# Reading mutations in a minibinder for a Halobacillus nucleotidyltransferase family protein

The target, a nucleotidyltransferase family protein from Halobacillus: MTNLENELIEIIQAHPYIQQLFDATDHYIDDYYTGAGVITQTVWNKLYDFDFTYGINDAGIIYFNSLEQPSRELERIKETKIRKALPHFPFEIDLTNEALVHHWYEQKFNKKIAAYRSAEEAIETWPTTASAIGVKRVDGEYKIYAPFGLQDLFKGIVRPNKALVPEHVYKSKAVKWKTRWPGLTVLEWSV

The starting minibinder, 63 residues long: GYEEMTLDELYDLLVDTLEEAEANGSATPEQVATIAALKAAIAVKSEEVGDGVNRYAKSFWLN

This is the structural model for those sequences.
């Protein structure tokens, strides 16, 4: 376990809402990550001395079940159960079965992609190196999947991950983040 | 009626009904009818709001 992984785990363990999310989600999903926005934005809040909930709209949960029908119903039922277990939770909860994403990707971007083979493969395609991070809790221990490492996150560097996302999506997200966290260093798509 | 409810409200009510039936060990005929009506209303509302496409656009990719 690296020094930055230990630092991230300490931040997560001290975060009452991330703990509530794990506690509630454990009742409904056996194998999942929470990741991206809520994790990265909590770290940025600490780096730049904002309130720990500042600028965070969503808490994302992802899982992988290729046996579910290509329908949003099961995702929505599970998400609703989690949300109802957390009536004072300050963030929207967003549950995604990564095994089904290729159906929605084609509808949104008019481009076919192969089905992901795992939740980890999905994380590898997320828009930036700093946000391509999943955190799971297994038997009370935290495990981090960060295919591009944690240095960009803790240095406040927003760097494009060009594995899947279009340039305009990266630029829109980077502008939104820079507005909320002016201390971020946003790299150009071309570098 | 169900047609005035948001998608979130419809799922809240569906989950309430499912959990009541589970707590009792089975669904009553009235609960079976309610679940069917809620699922039909959800299908209509989901199509109207583009739930699959707009939800992913809101999630990790665009928010």
């Amino acid at each position: 376990m690296t020094n930055l992984e230990n630092e991230l785990i300490e931040i997560i363990q001290a975060h009452p809402y991330i703990q509530q999310l794990f506690d509630a989600t454990d009742h409904y999903i056996d194998d999942y990550y929470t990741g991206a926005g809520v994790i990265t934005q909590t770290v940025w809040n600490k780096l730049y001395d904002f309130d720990f909930t500042y600028g965070i709209n969503d808490a994302g949960i992802i899982y992988f079940n290729s046996l579910e029908q290509p329908s949003r119903e099961l995702e929505r039922i599970k998400e609703t159960k989690i949300r109802k277990a957390l009536p004072h939770f300050p963030f929207e909860i967003d549950l995604t079965n990564e095994a089904l994403v290729h159906h929605w990707y084609e509808q949104k971007f008019n481009k076919k992609i192969a089905a992901y083979r795992s939740a980890e493969e999905a994380i590898e395609t997320w828009p930036t190196t700093a946000s391509a991070i999943g955190v799971k809790r297994v038997d009370g221990e935290y495990k981090i999947y960060a295919p591009f490492g944690l240095q960009d996150l803790f240095k406040g560097i927003v760097r494009p991950n060009k594995a899947l996302v279009p340039e305009h999506v990266y630029k829109s997200k980077a502008v939104k983040w820079k507005t909320r966290w002016p201390g971020l260093t946003v790299l150009e798509w071309s570098v | 009626g169900y047609e005035e409810m948001t998608l979130d409200e419809l799922y809240d009510l569906l989950v309430d009904t499912l959990e009541e039936a589970e707590a009792n060990g089975s669904a009553t005929p009235e609960q079976v009818a309610t679940i069917a009506a809620l699922k039909a209303a959800i299908a209509v509302k989901s199509e109207e709001v583009g739930d699959g496409v707009n939800r992913y656009a809101k999630s990790f990719w665009l928010n």

The binder's first helix lies along target R76, I77, T80 and K84, while a loop and its third helix reach target D94, W104, Y105 and W126. All structures are models, and each effect on binding is a prediction drawn from them, not a measurement.

Each design is compared with the parent sequence, the best so far. Residues belong to the binder unless marked as the target's.

## Design 1

Q: In helix 1, V15 rests against target I77, T80, K81 and K84. In helix 3, K58 pairs with target E92. What do V15N and K58Y do?

A: They are predicted to be strongly deleterious, and the parent stays. No reliable pose emerges, so lost nonpolar packing and a lost salt bridge are only possible causes.

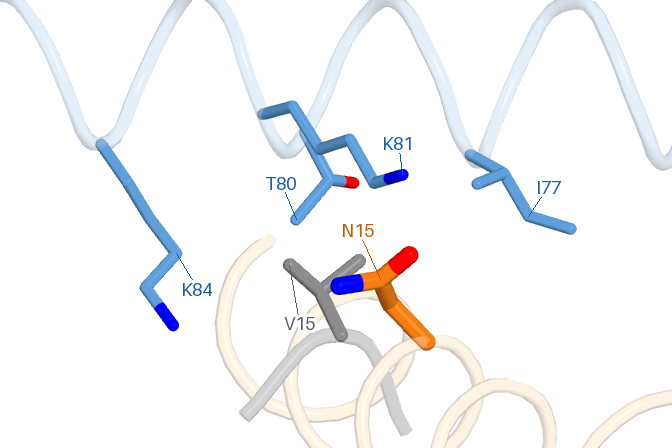
V15N beside target I77, T80, K81 and K84, with the old side chain gray, the new one orange and target residues blue. Each close-up shows one of several predicted models, with close polar atoms joined by dashes; the text follows the consensus of the predictions, so the two can differ.

## Design 2

Q: L13 in helix 1 has no steady target contact, while W61 in helix 3 touches target Y105 and V165. How do L13A and W61Y fare?

A: The pair is predicted to be beneficial and enters the parent sequence. A13 still lacks a partner. Y61 meets target F109, P127, V165 and V169 and makes a backbone hydrogen bond with target K173. The smaller ring may fit better, though neither mutation is tested alone.

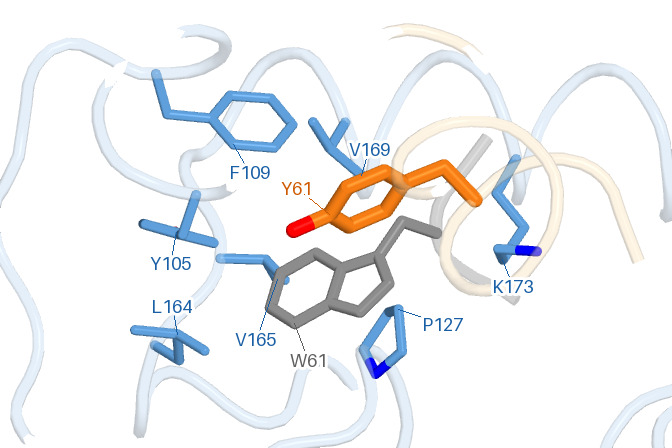
W61Y among target Y105, F109, P127, V165 and V169.

## Design 3

Q: In helix 1, L18 grazes target I77 and E19 grazes target K81. What follows from L18T and E19F?

A: The prediction is strongly deleterious, so both are dropped. The binder cannot be placed with confidence, and the faint original contacts do not explain why.

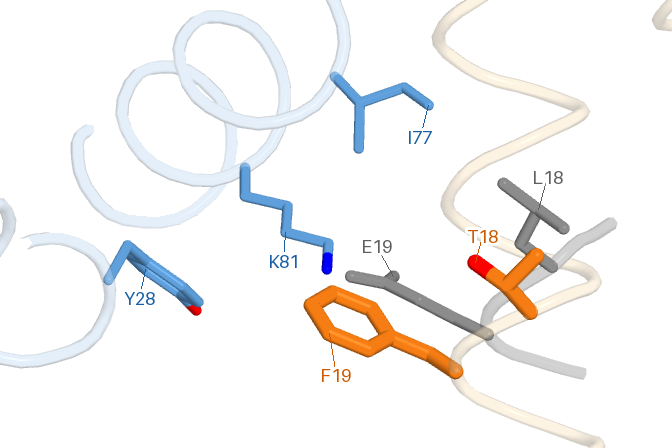
L18T and E19F with target Y28, I77 and K81.

## Design 4

Q: V15 sits against target I77, T80, K81 and K84, and L62 in helix 3 has a backbone hydrogen bond with target K176. What about V15I with L62M?

A: This design is predicted to be strongly deleterious and is discarded. I15 keeps the same partners, but L14 loses target I77, and M62 only brushes target D58, K173 and K176. Extra bulk at 15 or the lost hydrogen bond could be responsible.

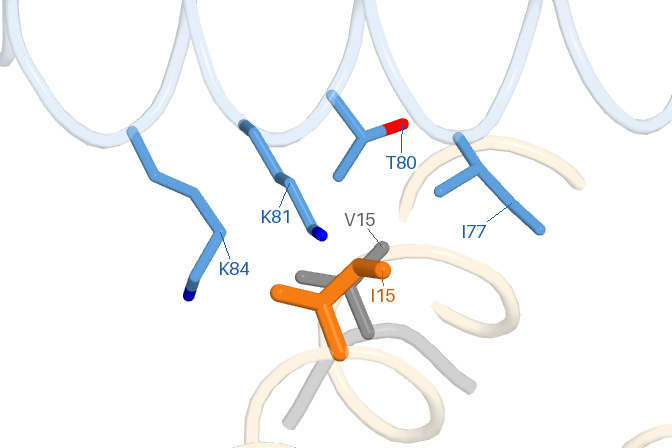
V15I against target I77, T80, K81 and K84.

## Design 5

Q: In the parent's third helix, K58 lightly touches target D58 and E92, and F60 leans on target W126. What do K58P and F60D do?

A: They are predicted to be deleterious and are not kept. The pose shifts, with P58 skimming target D94 and T96 and D60 scarcely reaching target K173. Proline may distort the helix, and aspartate probably cannot replace aromatic packing.

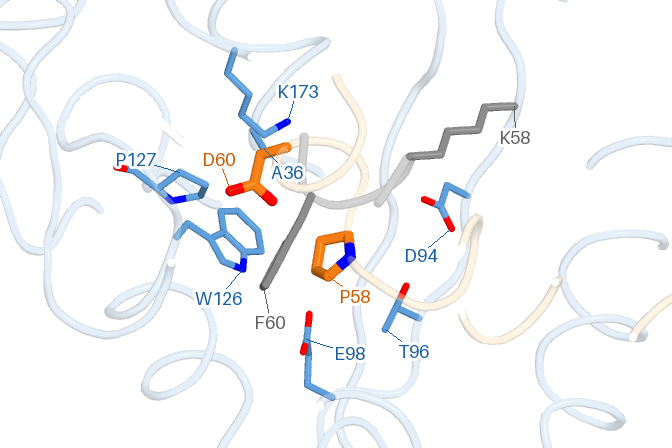
F60D and K58P near target D94, T96, W126 and K173, with the old binder overlaid on the new pose.

## Design 6

Q: L7 in helix 1 contacts target R76, and Y61 nestles among target F109, P127, V165 and V169. How do L7H and Y61A fare?

A: The predicted effect is deleterious, so the parent stands. H7 hydrogen-bonds to target R76, while A61 retains only the backbone bond with target K173. Losing the ring's packing is a plausible cost.

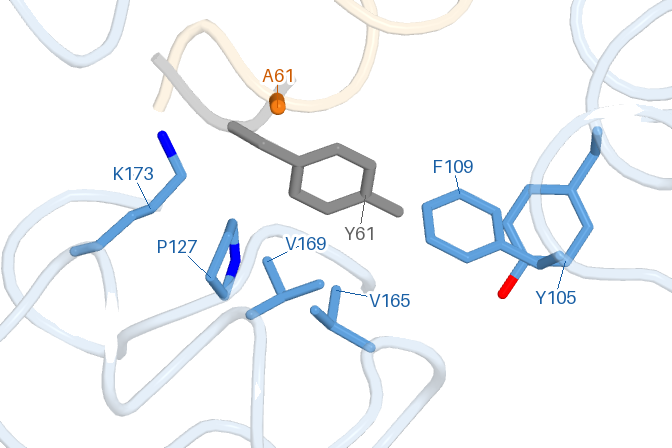
Y61A with target F109, P127, V165, V169 and K173.

## Design 7

Q: In the loop, G52 brushes target R72 and W104. R55 lies against the like-charged target R72 and R76 and forms salt bridges with target E79 and D94. What comes of G52S and R55D?

A: The pair is predicted to be deleterious and is set aside. S52 stays peripheral, D55 has no steady contact, and Y56, A57 and Y61 each lose some packing. The nearby target acids may repel aspartate.

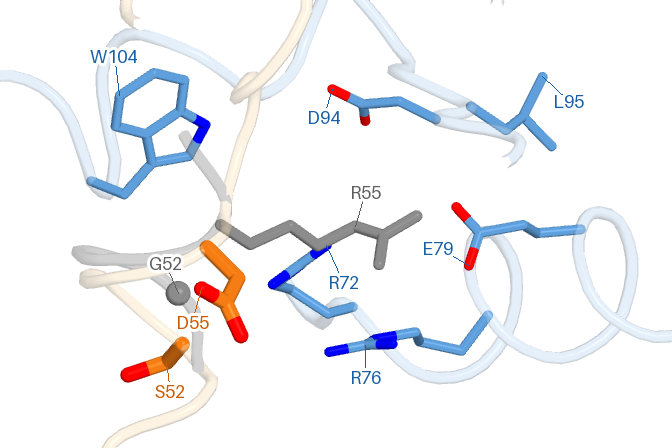
R55D and G52S near target R72, R76, E79, D94 and W104.

## Design 8

Q: E19 just reaches target K81, and L62 has its backbone bond with target K176. What happens with E19Y and L62Q?

A: A strongly deleterious effect is predicted, leaving the parent unchanged. With no trustworthy pose, contacts cannot tell us which mutation matters.

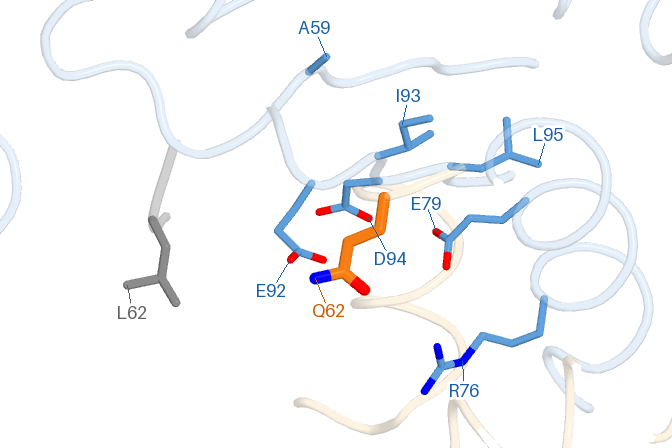
L62Q, with the variant overlaid on the earlier design's pose, near target R76, E79, E92 and D94.

## Design 9

Q: D8 in helix 1 forms a salt bridge with target R76, and A57 in the loop touches target K108. What do D8Q and A57R do?

A: They are predicted to be neutral and are not carried forward. Q8 rests on target R83, and R57 finds no steady partner. L7 loses target R76 and R55 loses its salt bridges, suggesting that these contacts are dispensable or compensated.

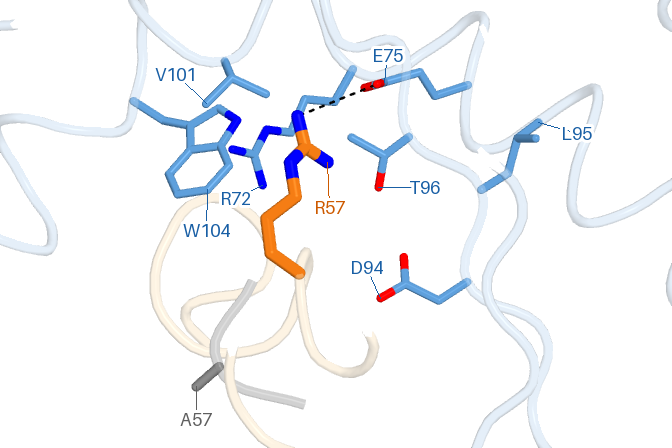
A57R near target R72, D94, T96 and W104, with the old binder overlaid on the new pose.

## Design 10

Q: L7 lies against target R76, and F60 against target W126. How does the design with L7F and F60M compare?

A: It is predicted to be strongly deleterious, and the parent remains. No dependable pose is found. Methionine may be a poor substitute for a flat ring, or F7 may crowd the interface.

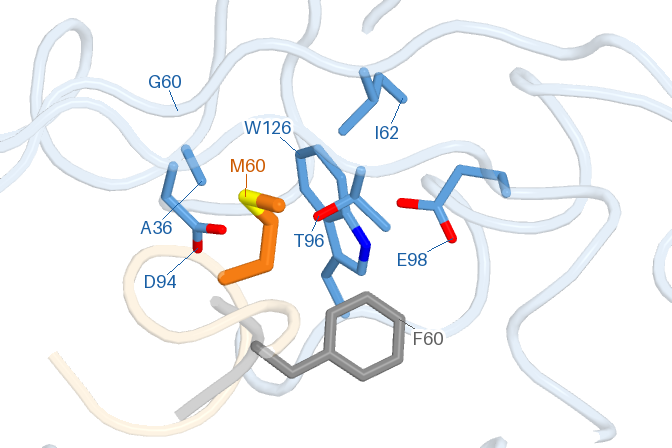
F60M among target A36, G60, I62 and W126.

## Design 11

Q: R55 lies against target R72 and R76 and pairs with target E79 and D94, while A57 touches target K108. What about R55Q with A57W?

A: The prediction is neutral, so the parent is retained. Q55 contacts target R72 and hydrogen-bonds to target D94. W57 spreads over target K108, F109 and V169, and D51 gains a salt bridge with target R72. These gains may offset R55's lost charge pairs.

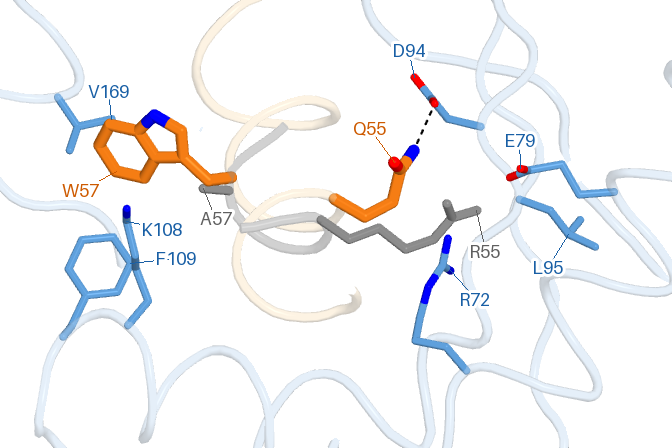
R55Q and A57W with target R72, D94, K108, F109 and V169.

## Design 12

Q: D8 pairs with target R76, and L62 has a backbone bond with target K176. What follows from D8N and L62E?

A: Together they are predicted to be beneficial, and both join the parent sequence. N8 rests on target R83. E62 keeps the backbone bond and adds a salt bridge with target K108. Elsewhere, L18 gains target I77 as Y11 loses it, and N54 gains a backbone bond with target K108. An acid plausibly suits this lysine-rich patch, but neither mutation's contribution is isolated.

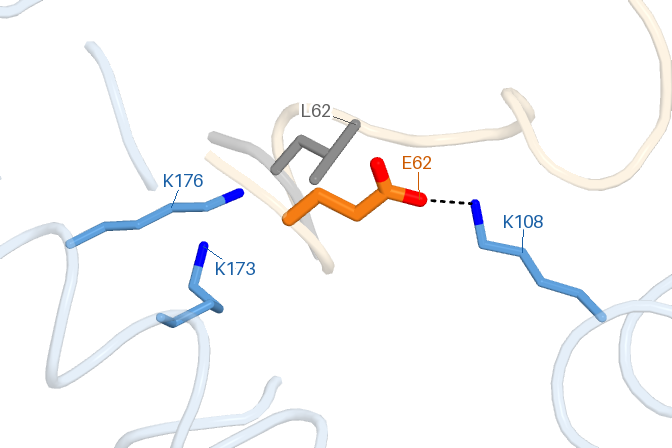
L62E beside target K108, K173 and K176.

## Design 13

Q: Loop residue Y56 now touches target R72 and W104 and has a backbone bond with target K108. Y61 contacts target Y105, F109, P127 and V165. What do Y56L and Y61V do?

A: They are predicted to be strongly deleterious and are dropped. In a shifted pose, L56 meets target V101, W104 and Y105, while V61 makes only a backbone bond with target K173. Smaller aliphatic groups may fail to anchor the binder as the rings do.

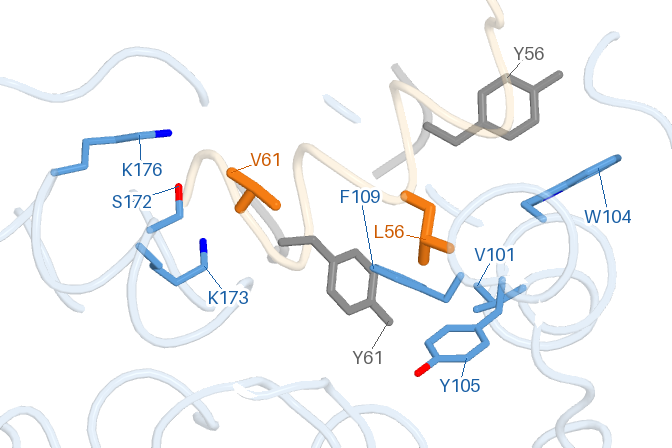
Y61V and Y56L with target V101, W104, Y105, F109 and K173.

## Design 14

Q: F60 fits against target A36, G60, I62 and W126, and Y61 against target Y105, F109, P127 and V165. How do F60W and Y61P fare?

A: The predicted effect is strongly deleterious, and neither is kept. The pose moves, W60 takes over much of Y61's patch, and P61 touches only target P127. N54 and Y56 lose their backbone bonds with target K108. Tryptophan may be too large for its original site, and proline may disrupt the helix.

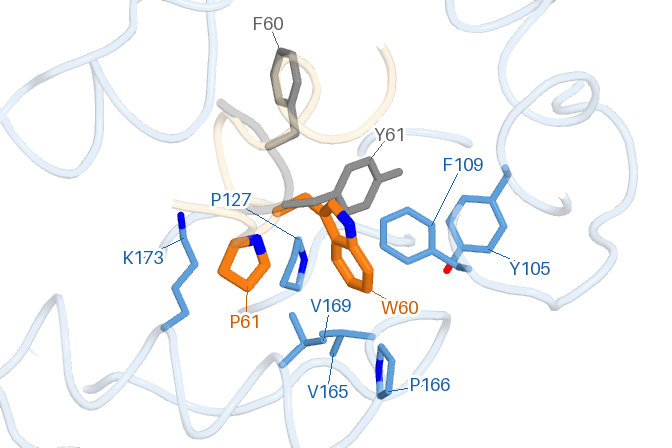
F60W and Y61P near target F109, P127, V165 and V169.

## Design 15

Q: E19 skims target K81, and loop residue V53 rests on target W104 and Q107. What comes of E19D and V53R?

A: The pair is predicted to be deleterious, so the parent stays. D19 still skims target K81, but R53 has no steady contact, and L18 loses target I77. A long, charged side chain may suit valine's site poorly, and aspartate may weaken helix 1.

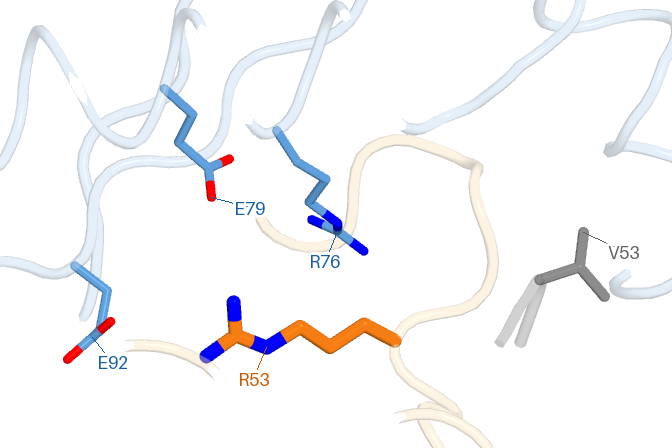
V53R with target R76, E79 and E92, with the old binder overlaid on the new pose.

## Design 16

Q: E19 lightly contacts target K81, and F60 sits among target A36, G60, I62 and W126. What happens with E19N and F60E?

A: This design is predicted to be strongly deleterious and is discarded. N19 remains peripheral. E60 touches and hydrogen-bonds to target W126 but lies near target E98. Charge repulsion and lost nonpolar packing are likely costs, though N19 may contribute.

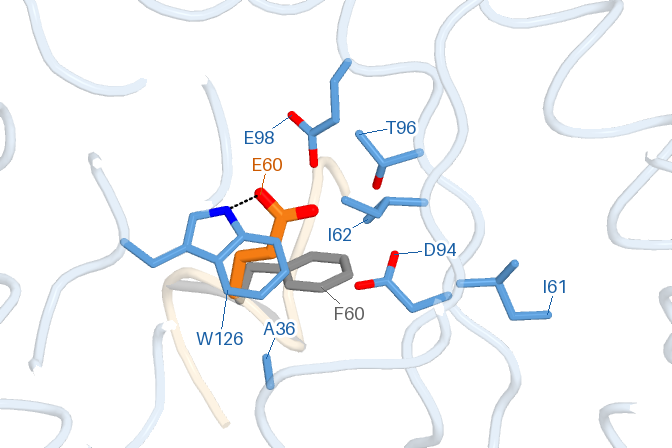
F60E among target A36, I62, E98 and W126.

## What this target wants from a binder

Design 12 is the best overall, carrying D8N, L13A, W61Y and L62E, a combination predicted to be strongly beneficial relative to the start.

Its sequence: GYEEMTLNELYDALVDTLEEAEANGSATPEQVATIAALKAAIAVKSEEVGDGVNRYAKSFYEN

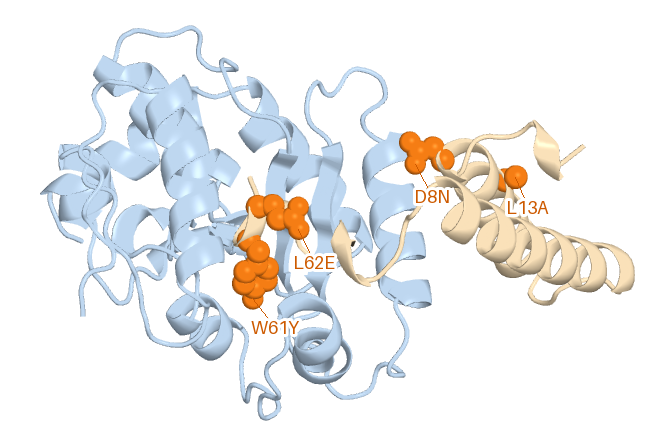
The whole final complex, with the target pale blue, the binder pale orange and side chains that differ from the start as orange spheres.

Because the mutations come in pairs, preferences at single positions are inferences. The predictions favor neighboring rings in helix 3: phenylalanine at 60 against target I62 and W126, and tyrosine at 61 against target F109, P127 and V165. They also favor a design with glutamate at 62, within reach of target K108.

In helix 1, the favored design keeps compact, nonpolar V15 on target I77 and T80, with D12 and D16 pairing with target R83 and K84. In the loop, V53 and Y56 cover target W104. Positions 8, 55 and 57 appear to tolerate some change.

The predictions disfavor designs that put acids at 55 or 60, arginine at 53 or proline in helix 3, and those that replace V15 or F60 or remove the ring at 61.